Design review of a nanobody against toxin HigB-1

The starting design is a 120-residue nanobody that cannot be placed with confidence on its target, the bacterial toxin HigB-1. All structures and effects on binding described here are computed judgements about a modelled interface, with nothing measured.

Target sequence: MIHSFKDARLENLFRQGKHQAGLPTEITESIISRLAVIHSATTVKDLTSNSLRYEKLPMTRNKYSSVRVNSKYRLFFTWNDGAHDVHLSAHNYKSLLN

Starting nanobody: QVQLVESGGGLVQAGGSLRLSCAASGFTISNSNINWFRRAPGKEREFVAAIYVSLGFTFYTDSVQGRFTISRDHAKNTVSLQMNSLRPEDTAVYYCAAFGVTGSDDYYYWGQGTRVTVSA

In silico complex, binder last:
């Protein structure tokens, strides 16, 4: 289950199913499909058995996880009985190193 | 050859029901995410519902929650969308789409669409 979004555009896309200004138009369908899988997952294992390319991110001391949207974009989140702080990034882990 | 074919569209009065079907060939749906999208005249295509087929997990947008039910049939290699309590606003061409087919996680395969018209 997704408990929170860091990006309001993703929350609106998730609830409405409609493109949001500022998100890359060409991947809107891919984004919401991944959000639907993340929301449906009850454990992290549910994310590892499919084509999402789930990763825990060692460079964040495993604080963050990601799933792949395409070669450029990933959805990032923390996991605590569901996904928190869900956001989209164009493959730049530096913003997650705190 | 990967192919998705929608069927079951038609004309129905508001308050009525339709059942759409998405038949897959060239791959087994069991490891796929199958999604339903729709495009109303003059509007952008929008997401409607999804199923993660292996686990049976379903997801719906707010506008269809409680009215639409997505289901799977592994034996027939199909996914269905039961649409109840239809409204004129549900009028659209409905498409099924799949990702995760044969390790191709960046690419969607799309059906041709089936038209649903809901008259007042």
């Amino acid at each position: 289950m997704i408990h929170s979004f860091k990006d309001a555009r993703l929350e609106n896309l998730f609830r409405q199913g409609k493109h949001q200004a500022g998100l890359p138009t060409e991947i809107t369908e891919s984004i919401i499909s991944r959000l639907a899988v993340i929301h449906s997952a009850t454990t992290v294992k549910d994310l590892t058995s499919n084509s999402l390319r789930y990763e825990k991110l060692p460079m964040t001391r495993n604080k963050y996880s990601s799933v792949r949207v395409n070669s450029k974009y990933r959805l990032f989140f923390t996991w605590n009985d569901g996904a928190h702080d869900v956001h989209l990034s164009a493959h730049n882990y530096k913003s997650l190193l705190n | 050859q990967v192919q998705l074919v929608e069927s079951g569209g038609g004309l129905v009065q508001a308050g009525g029901s339709l059942r759409l079907s998405c038949a897959a060939s060239g791959f087994t749906i069991s490891n796929s995410n199958i999604n339903w999208f729709r495009r109303a005249p003059g509007k952008e295509r929008e997401f409607v519902a999804a199923i993660y087929v292996s686990l049976g997990f379903t997801f719906y947008t707010d506008s269809v929650q409680g009215r639409f039910t997505i289901s799977r049939d592994h034996a027939k290699n199909t996914v269905s969308l039961q649409m109840n309590s239809l409204r004129p606003e549900d009028t659209a061409v409905y498409y099924c789409a799949a990702f995760g087919v044969t390790g191709s996680d960046d690419y969607y395969y799309w059906g041709q669409g089936t038209r649903v018209t809901v008259s007042a």

Numbering runs sequentially along each chain and follows no antibody scheme. Each variant is built from and compared with the parent sequence, meaning the best design so far.

I34M+Y52L+Y108K is predicted to be damaging. It puts a flexible methionine in CDR1, removes an aromatic ring from CDR2 and trades another for a positive charge in CDR3. Neither design has a reliable pose, so contacts cannot explain the result.

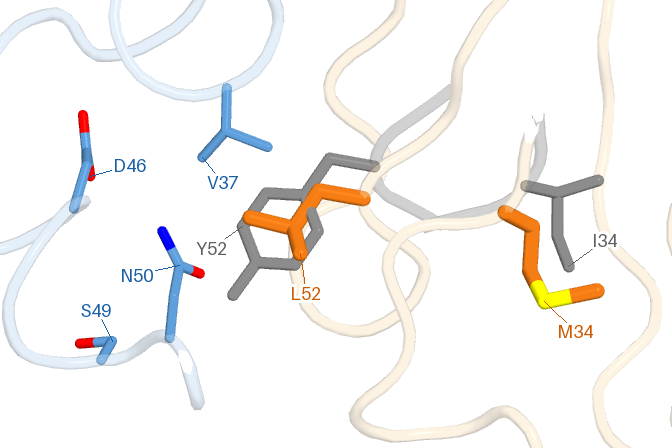
Y52L and I34M are shown near target Val37, Asp46, Ser49 and Asn50, with old side chains in gray, new ones in orange and target residues in blue. In every panel, a dashed line is a polar contact in that particular model; the text goes by what most predictions agree on, which may be fewer bonds.

N35L+F59L+Y108R is also computed to be damaging. A polar amide in CDR1 and an aromatic ring in CDR2 both become leucine, while CDR3 gains a positive charge. The placement remains uncertain, and no single change can be blamed.

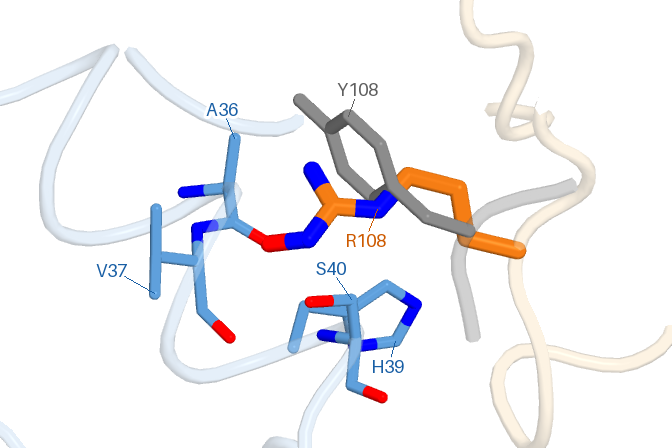
Y108R is shown with target Ala36, Val37, His39 and Ser40, the old binder laid onto the new pose.

For D106Y, the predicted effect is damaging. A small acid in CDR3 gives way to a large neutral ring. The lost charge or the added bulk could be responsible, but there is no dependable pose to tell them apart.

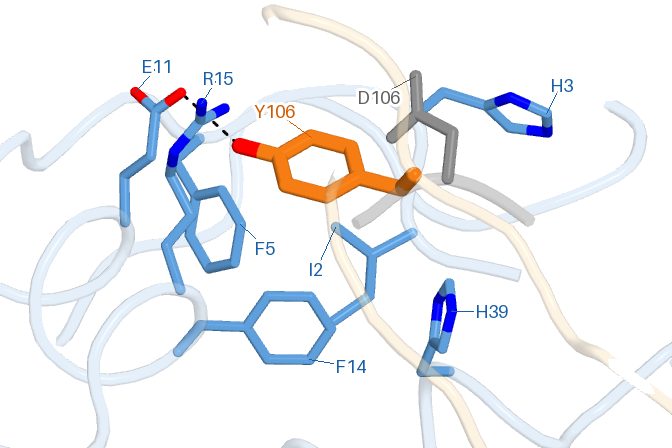
D106Y appears with target residues including Phe5, Glu11, Phe14 and Arg15, the old binder laid onto the new pose.

G100V comes out as damaging in the prediction. Glycine allows backbone shapes that branched valine resists, so CDR3 may need flexibility or space here, though no reliable contacts support that inference.

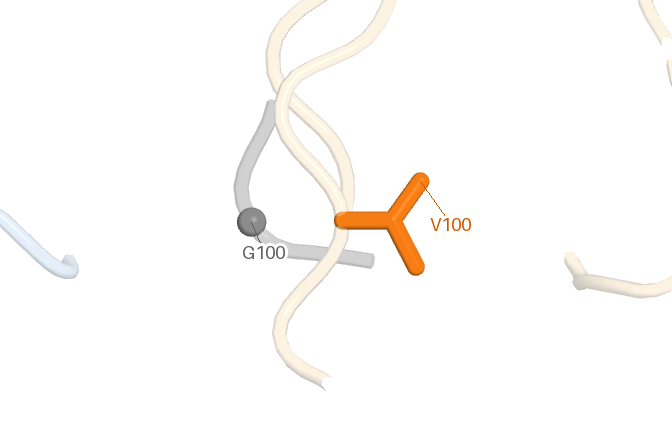
G100V is shown with the old binder laid onto the new pose and no target residue close enough to draw.

N35H+Y52S is expected to be damaging. It introduces an imidazole ring in CDR1 and shrinks a CDR2 tyrosine to a small hydroxyl side chain. The nanobody still has no settled position, leaving the cause open.

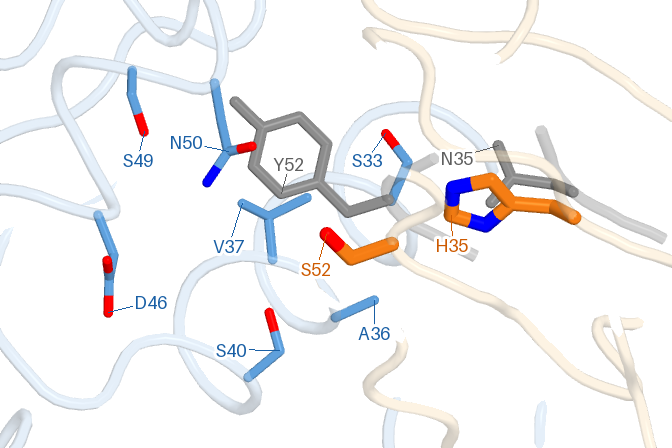
Y52S and N35H are drawn with target residues including Ser33, Val37, Ser40 and Asp46.

The prediction for A50Y+D105N is damaging as well. CDR2 gains considerable bulk, and a CDR3 acid loses its charge while keeping roughly its shape. The pose is too uncertain to show which matters.

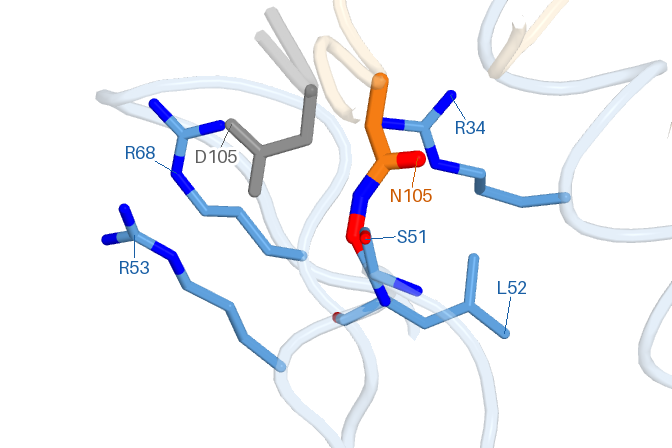
D105N is shown with target Arg34, Ser51, Leu52, Arg53 and Arg68.

N35L+L55Y+D105W is modelled as damaging. It removes polar groups from CDR1 and CDR3 and adds aromatic rings to CDR2 and CDR3. Large rings can bury a good deal of surface, but these produce no convincing placement.

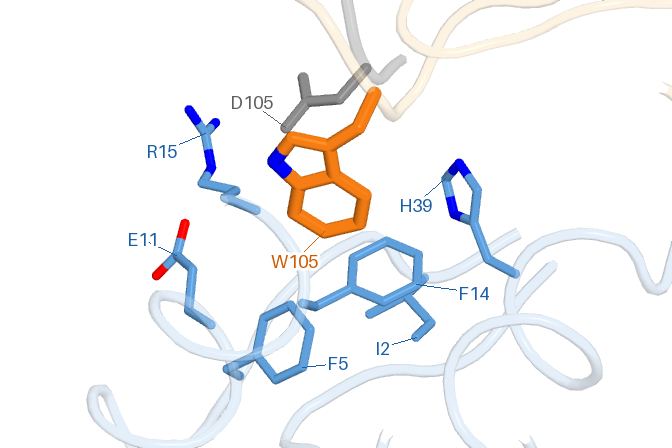
D105W appears with target residues including Phe5, Phe14, Arg15 and His39, the old binder laid onto the new pose.

With V53P+L55K, the computed effect is again damaging. Proline restricts the CDR2 backbone, and lysine replaces a nearby hydrophobic side chain with a charged one. There are no trustworthy contacts to interpret, and the starting design remains the parent sequence.

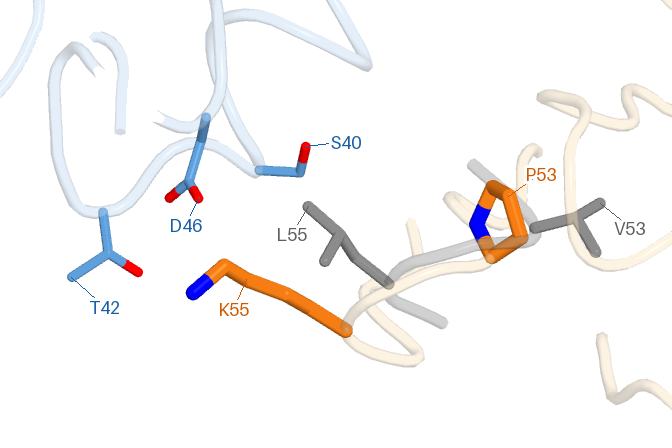
L55K and V53P are shown with target Ser40, Thr42 and Asp46.

N33T+Y108K is predicted to be advantageous, and both changes are carried forward. The nanobody now adopts a credible pose. Its Thr33 in CDR1 rests against target Val37, a contact that suits threonine's methyl group, and its Lys108 in CDR3 donates a hydrogen bond to the backbone of target Glu26. Y108K also appears in an earlier damaging combination, so it does not guarantee a gain, and neither change can take the credit alone.

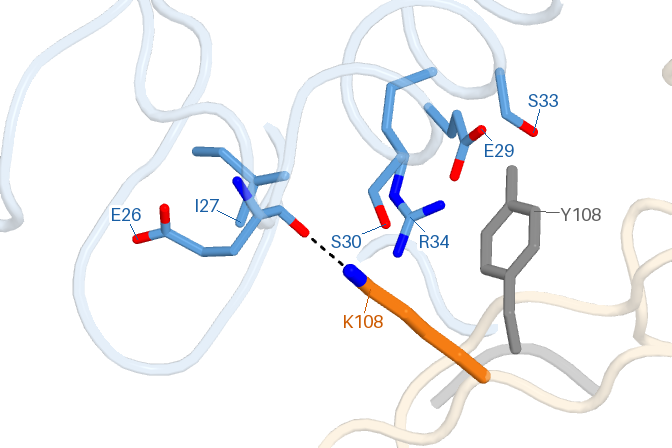
Y108K is drawn with target Glu26, Ile27, Glu29, Ser30, Ser33 and Arg34.

S54D is computed to be damaging. Binder Ser54 in CDR2 only grazes target Ser49, yet with aspartate the pose becomes unreliable. So light a contact does not explain the loss, although a charged group may be hard to accommodate at this point in the loop.

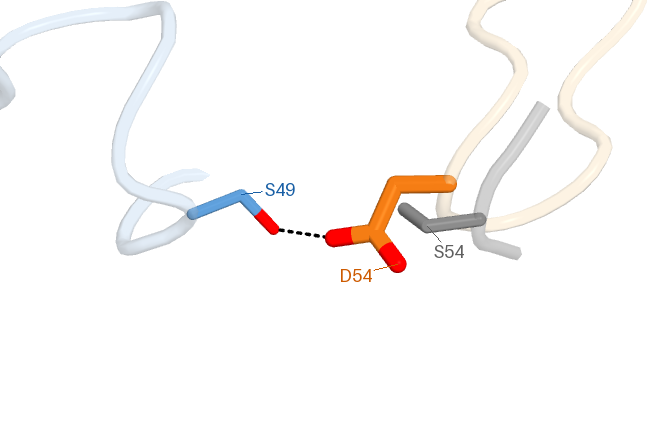
S54D is shown with target Ser49.

For F99L, the predicted effect is advantageous, and the change enters the parent sequence. Binder Phe99 in CDR3 lies against target Glu29, Ser30 and Ser33. Leucine keeps the packing with Glu29 and Ser33, and its backbone gains a hydrogen bond to target Arg34. The smaller side chain may let the loop settle better against this helix. The gain comes even though binder Asp106 loses its salt bridge with target Arg68 and its hydrogen bond to the backbone of target Ser71.

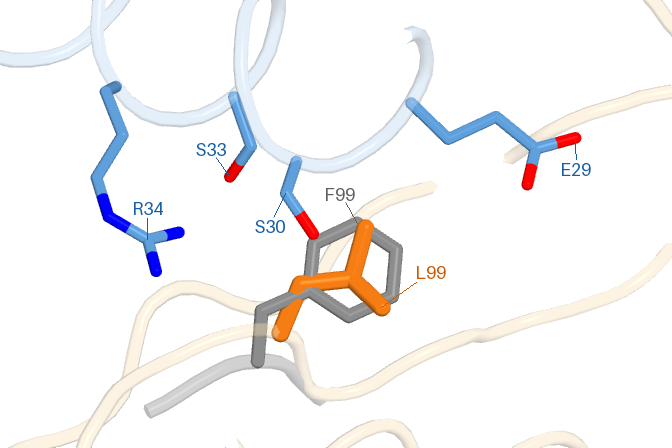
F99L is shown with target Glu29, Ser30, Ser33 and Arg34.

Y52F+T58S is predicted to be severely damaging. In the parent's CDR2, Tyr52 leans on target Val37 and Thr58 just brushes target Ser40. The changes remove only a hydroxyl and a methyl group, but the variant can no longer be placed reliably. The old contacts do not account for so large an effect.

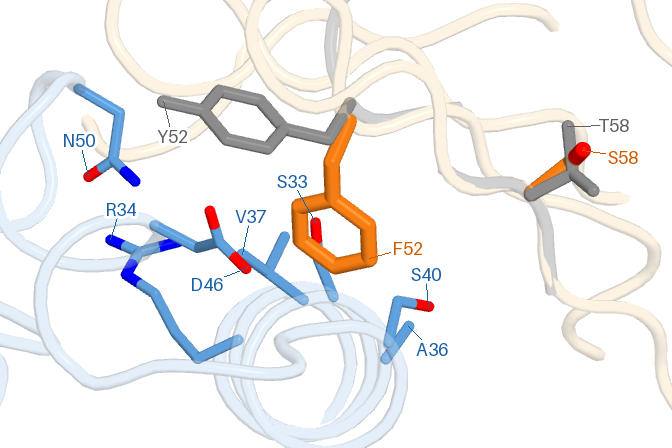
Y52F and T58S appear with target residues including Val37, Ser40 and Asp46, the variant laid onto the earlier design's pose.

F59L+S104R also comes out as strongly damaging in the prediction. Binder Phe59 in CDR2 sits against target Phe14, Ala36 and His39, while Ser104 in CDR3 lightly touches target Arg68 and Ser71. After the changes, no dependable pose remains. Leucine may cover the partly aromatic patch less well than a flat ring, and the new arginine may be repelled by target Arg68, but the effects are not separated.

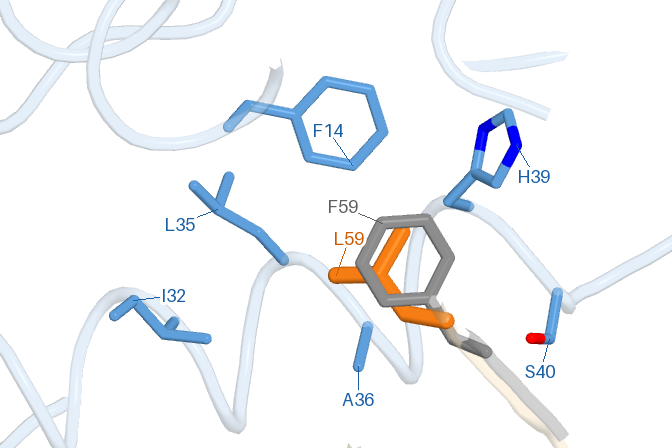
F59L is drawn with target Phe14, Ile32, Leu35, Ala36, His39 and Ser40.

The computed effect of S54R+F59W is heavily damaging. Binder Ser54 has no consistent contact in this parent, and arginine merely skims target Lys45 and Ser49. Binder Trp59 retains the phenylalanine's partners and also reaches target Ile32, while the nanobody's framework Phe37 loses its packing on that same residue. The larger ring may displace an existing contact, though the charge at position 54 could contribute too.

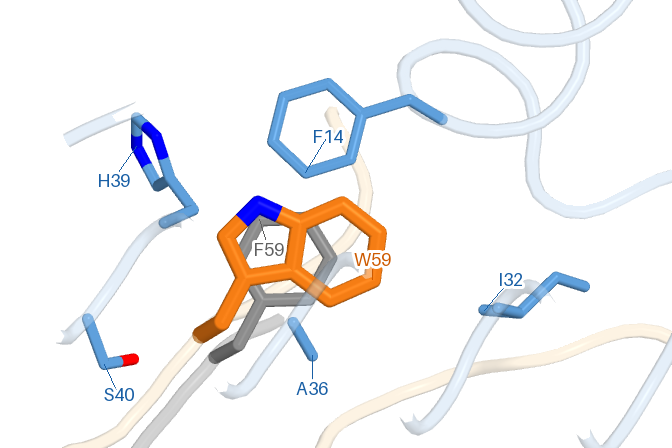
F59W is shown with target Phe14, Ile32, Ala36, His39 and Ser40.

Y52S+V101D is expected to be damaging. Serine at binder position 52 gives up the tyrosine's packing on target Val37 and finds no lasting replacement. In CDR3, Val101 contacts target Leu52, Arg53 and Arg68, whereas aspartate keeps only Arg68, forming a salt bridge with it. The new charge pair apparently does not repay the packing lost across the two loops.

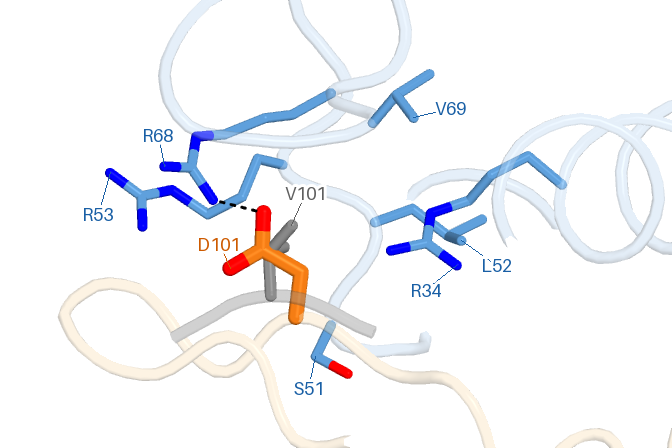
V101D appears with target residues including Ser51, Leu52, Arg53 and Arg68.

G100E+V101A+D106E is modelled as very damaging. Within CDR3, the hydrogen bond from the Gly100 backbone to target Arg34 disappears. Binder Ala101 makes only glancing contact with target Ser51 and Arg53 in place of valine's broader packing, while Glu106 rests on target Asn70 as the aspartate does. The losses at positions 100 and 101 are plausible causes, but neither is isolated here.

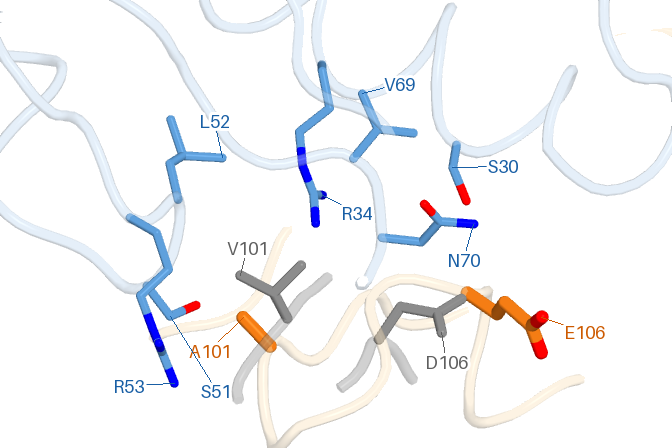
V101A and D106E are shown with target residues including Arg34, Ser51, Arg53 and Asn70.

L55R+S104D is predicted to be advantageous, and both changes are kept. In CDR2, Leu55 packs against target Asp46, which the arginine scarcely reaches. In CDR3, the faint contacts of Ser104 give way to Asp104 salt bridges with target Arg53 and Arg68 and a backbone-to-backbone hydrogen bond with target Ser71. Binder Val101 also gains a main-chain hydrogen bond with the backbone of target Ser51. An acid meeting this basic patch is a reasonable explanation, consistent with the poor showing of the variant containing S104R, although the share due to L55R is unknown.

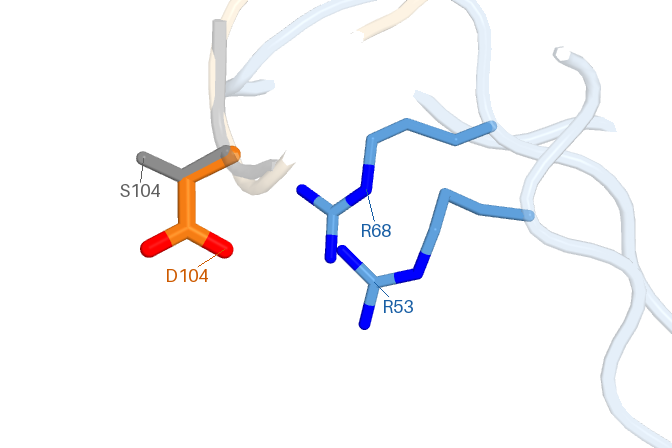
S104D is drawn with target Arg53 and Arg68.

For Y52L+F57S+G103D, the prediction is advantageous, and all three join the parent sequence. In CDR2, Tyr52 contacts target Val37 and hydrogen bonds to the backbone of target Asp46, whereas leucine lies against target Ser40 and Asp46. Binder Phe57 covers target Ser40, Ala41 and Asp46, while serine stays against Ser40 and hydrogen bonds to its backbone. In CDR3, the hydrogen bond from the Gly103 backbone to target Arg53 is lost, and Asp103 only grazes that residue.

The pose also shifts. Binder Arg55 gains packing and a hydrogen bond with target Thr42, and framework Thr61 meets target Gln16. In exchange, binder Asn31 loses its backbone hydrogen bond to target Ser51, and Leu99 loses its packing on target Glu29 and its backbone hydrogen bond to target Arg34. The benefit may come from this overall reseating. Y52L also belongs to an earlier damaging combination, so its value may depend on its surroundings.

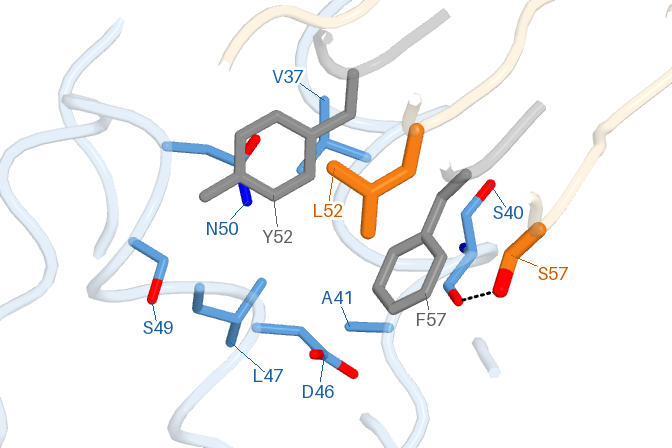
Y52L and F57S appear with target residues including Val37, Ser40, Ala41 and Asp46.

The best design overall carries N33T+Y52L+L55R+F57S+F99L+G103D+S104D+Y108K. Its predicted binding is far better than that of the starting design, with moderate confidence in the modelled interface.

Final nanobody: QVQLVESGGGLVQAGGSLRLSCAASGFTISNSTINWFRRAPGKEREFVAAILVSRGSTFYTDSVQGRFTISRDHAKNTVSLQMNSLRPEDTAVYYCAALGVTDDDDYKYWGQGTRVTVSA

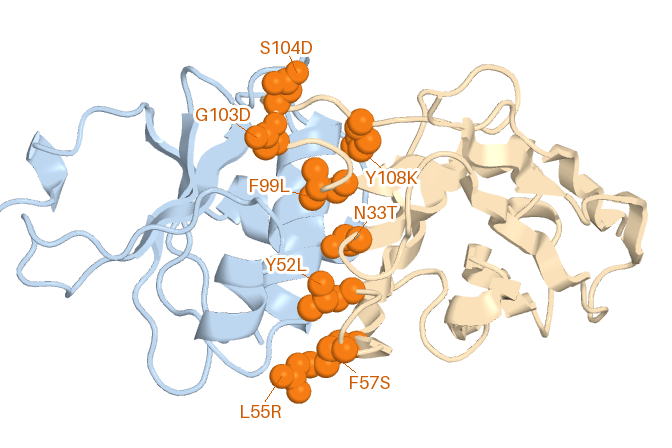
The whole final complex is shown with the target in pale blue, the binder in pale orange and the side chains that differ from the start as orange spheres.

The predictions favor a binder that covers the target's helical face from Glu29 to Ser40 with closely fitted side chains. Binder Thr33 sits on target Val37, Leu99 on target Ser33 and Arg34, and Phe59 on target Phe14, Ala36 and His39, while Leu52 and Ser57 meet target Ser40. Leucine in place of phenylalanine at position 99 is the only gain traced to a single change. Polar groups complete this face, with binder Asn35 and Lys108 hydrogen bonding to target Ser33, and Lys108 also to the backbone of target Glu29.

Around that face, the predictions favor complementary charges, especially an acidic CDR3. In the final model, binder Asp105 pairs with target Arg68 and Asp106 with target Arg34. The earlier Asp104 salt bridges are not among the final contacts, so the loop's acidity looks like a safer lesson than any exact pairing. In CDR2, Arg55 now forms a salt bridge with target Asp46. The unchanged framework takes part too, pairing Arg45 with target Glu29, Glu46 with target Lys18 and Asp62 with target Arg15, and adding aromatic packing through Phe37, Phe47 and Trp110.

The predictions disfavor variants that replace binder Asn35, Phe59 or Gly100, put a charge at position 54, swap Val101 for alanine or aspartate, remove the acids at 105 or 106, or place arginine at 104. Variants with serine or phenylalanine at position 52 also fare poorly. Most of these warnings come from combined changes, and only S54D, G100V and D106Y are predicted to be damaging on their own, the latter two before the nanobody has a reliable pose.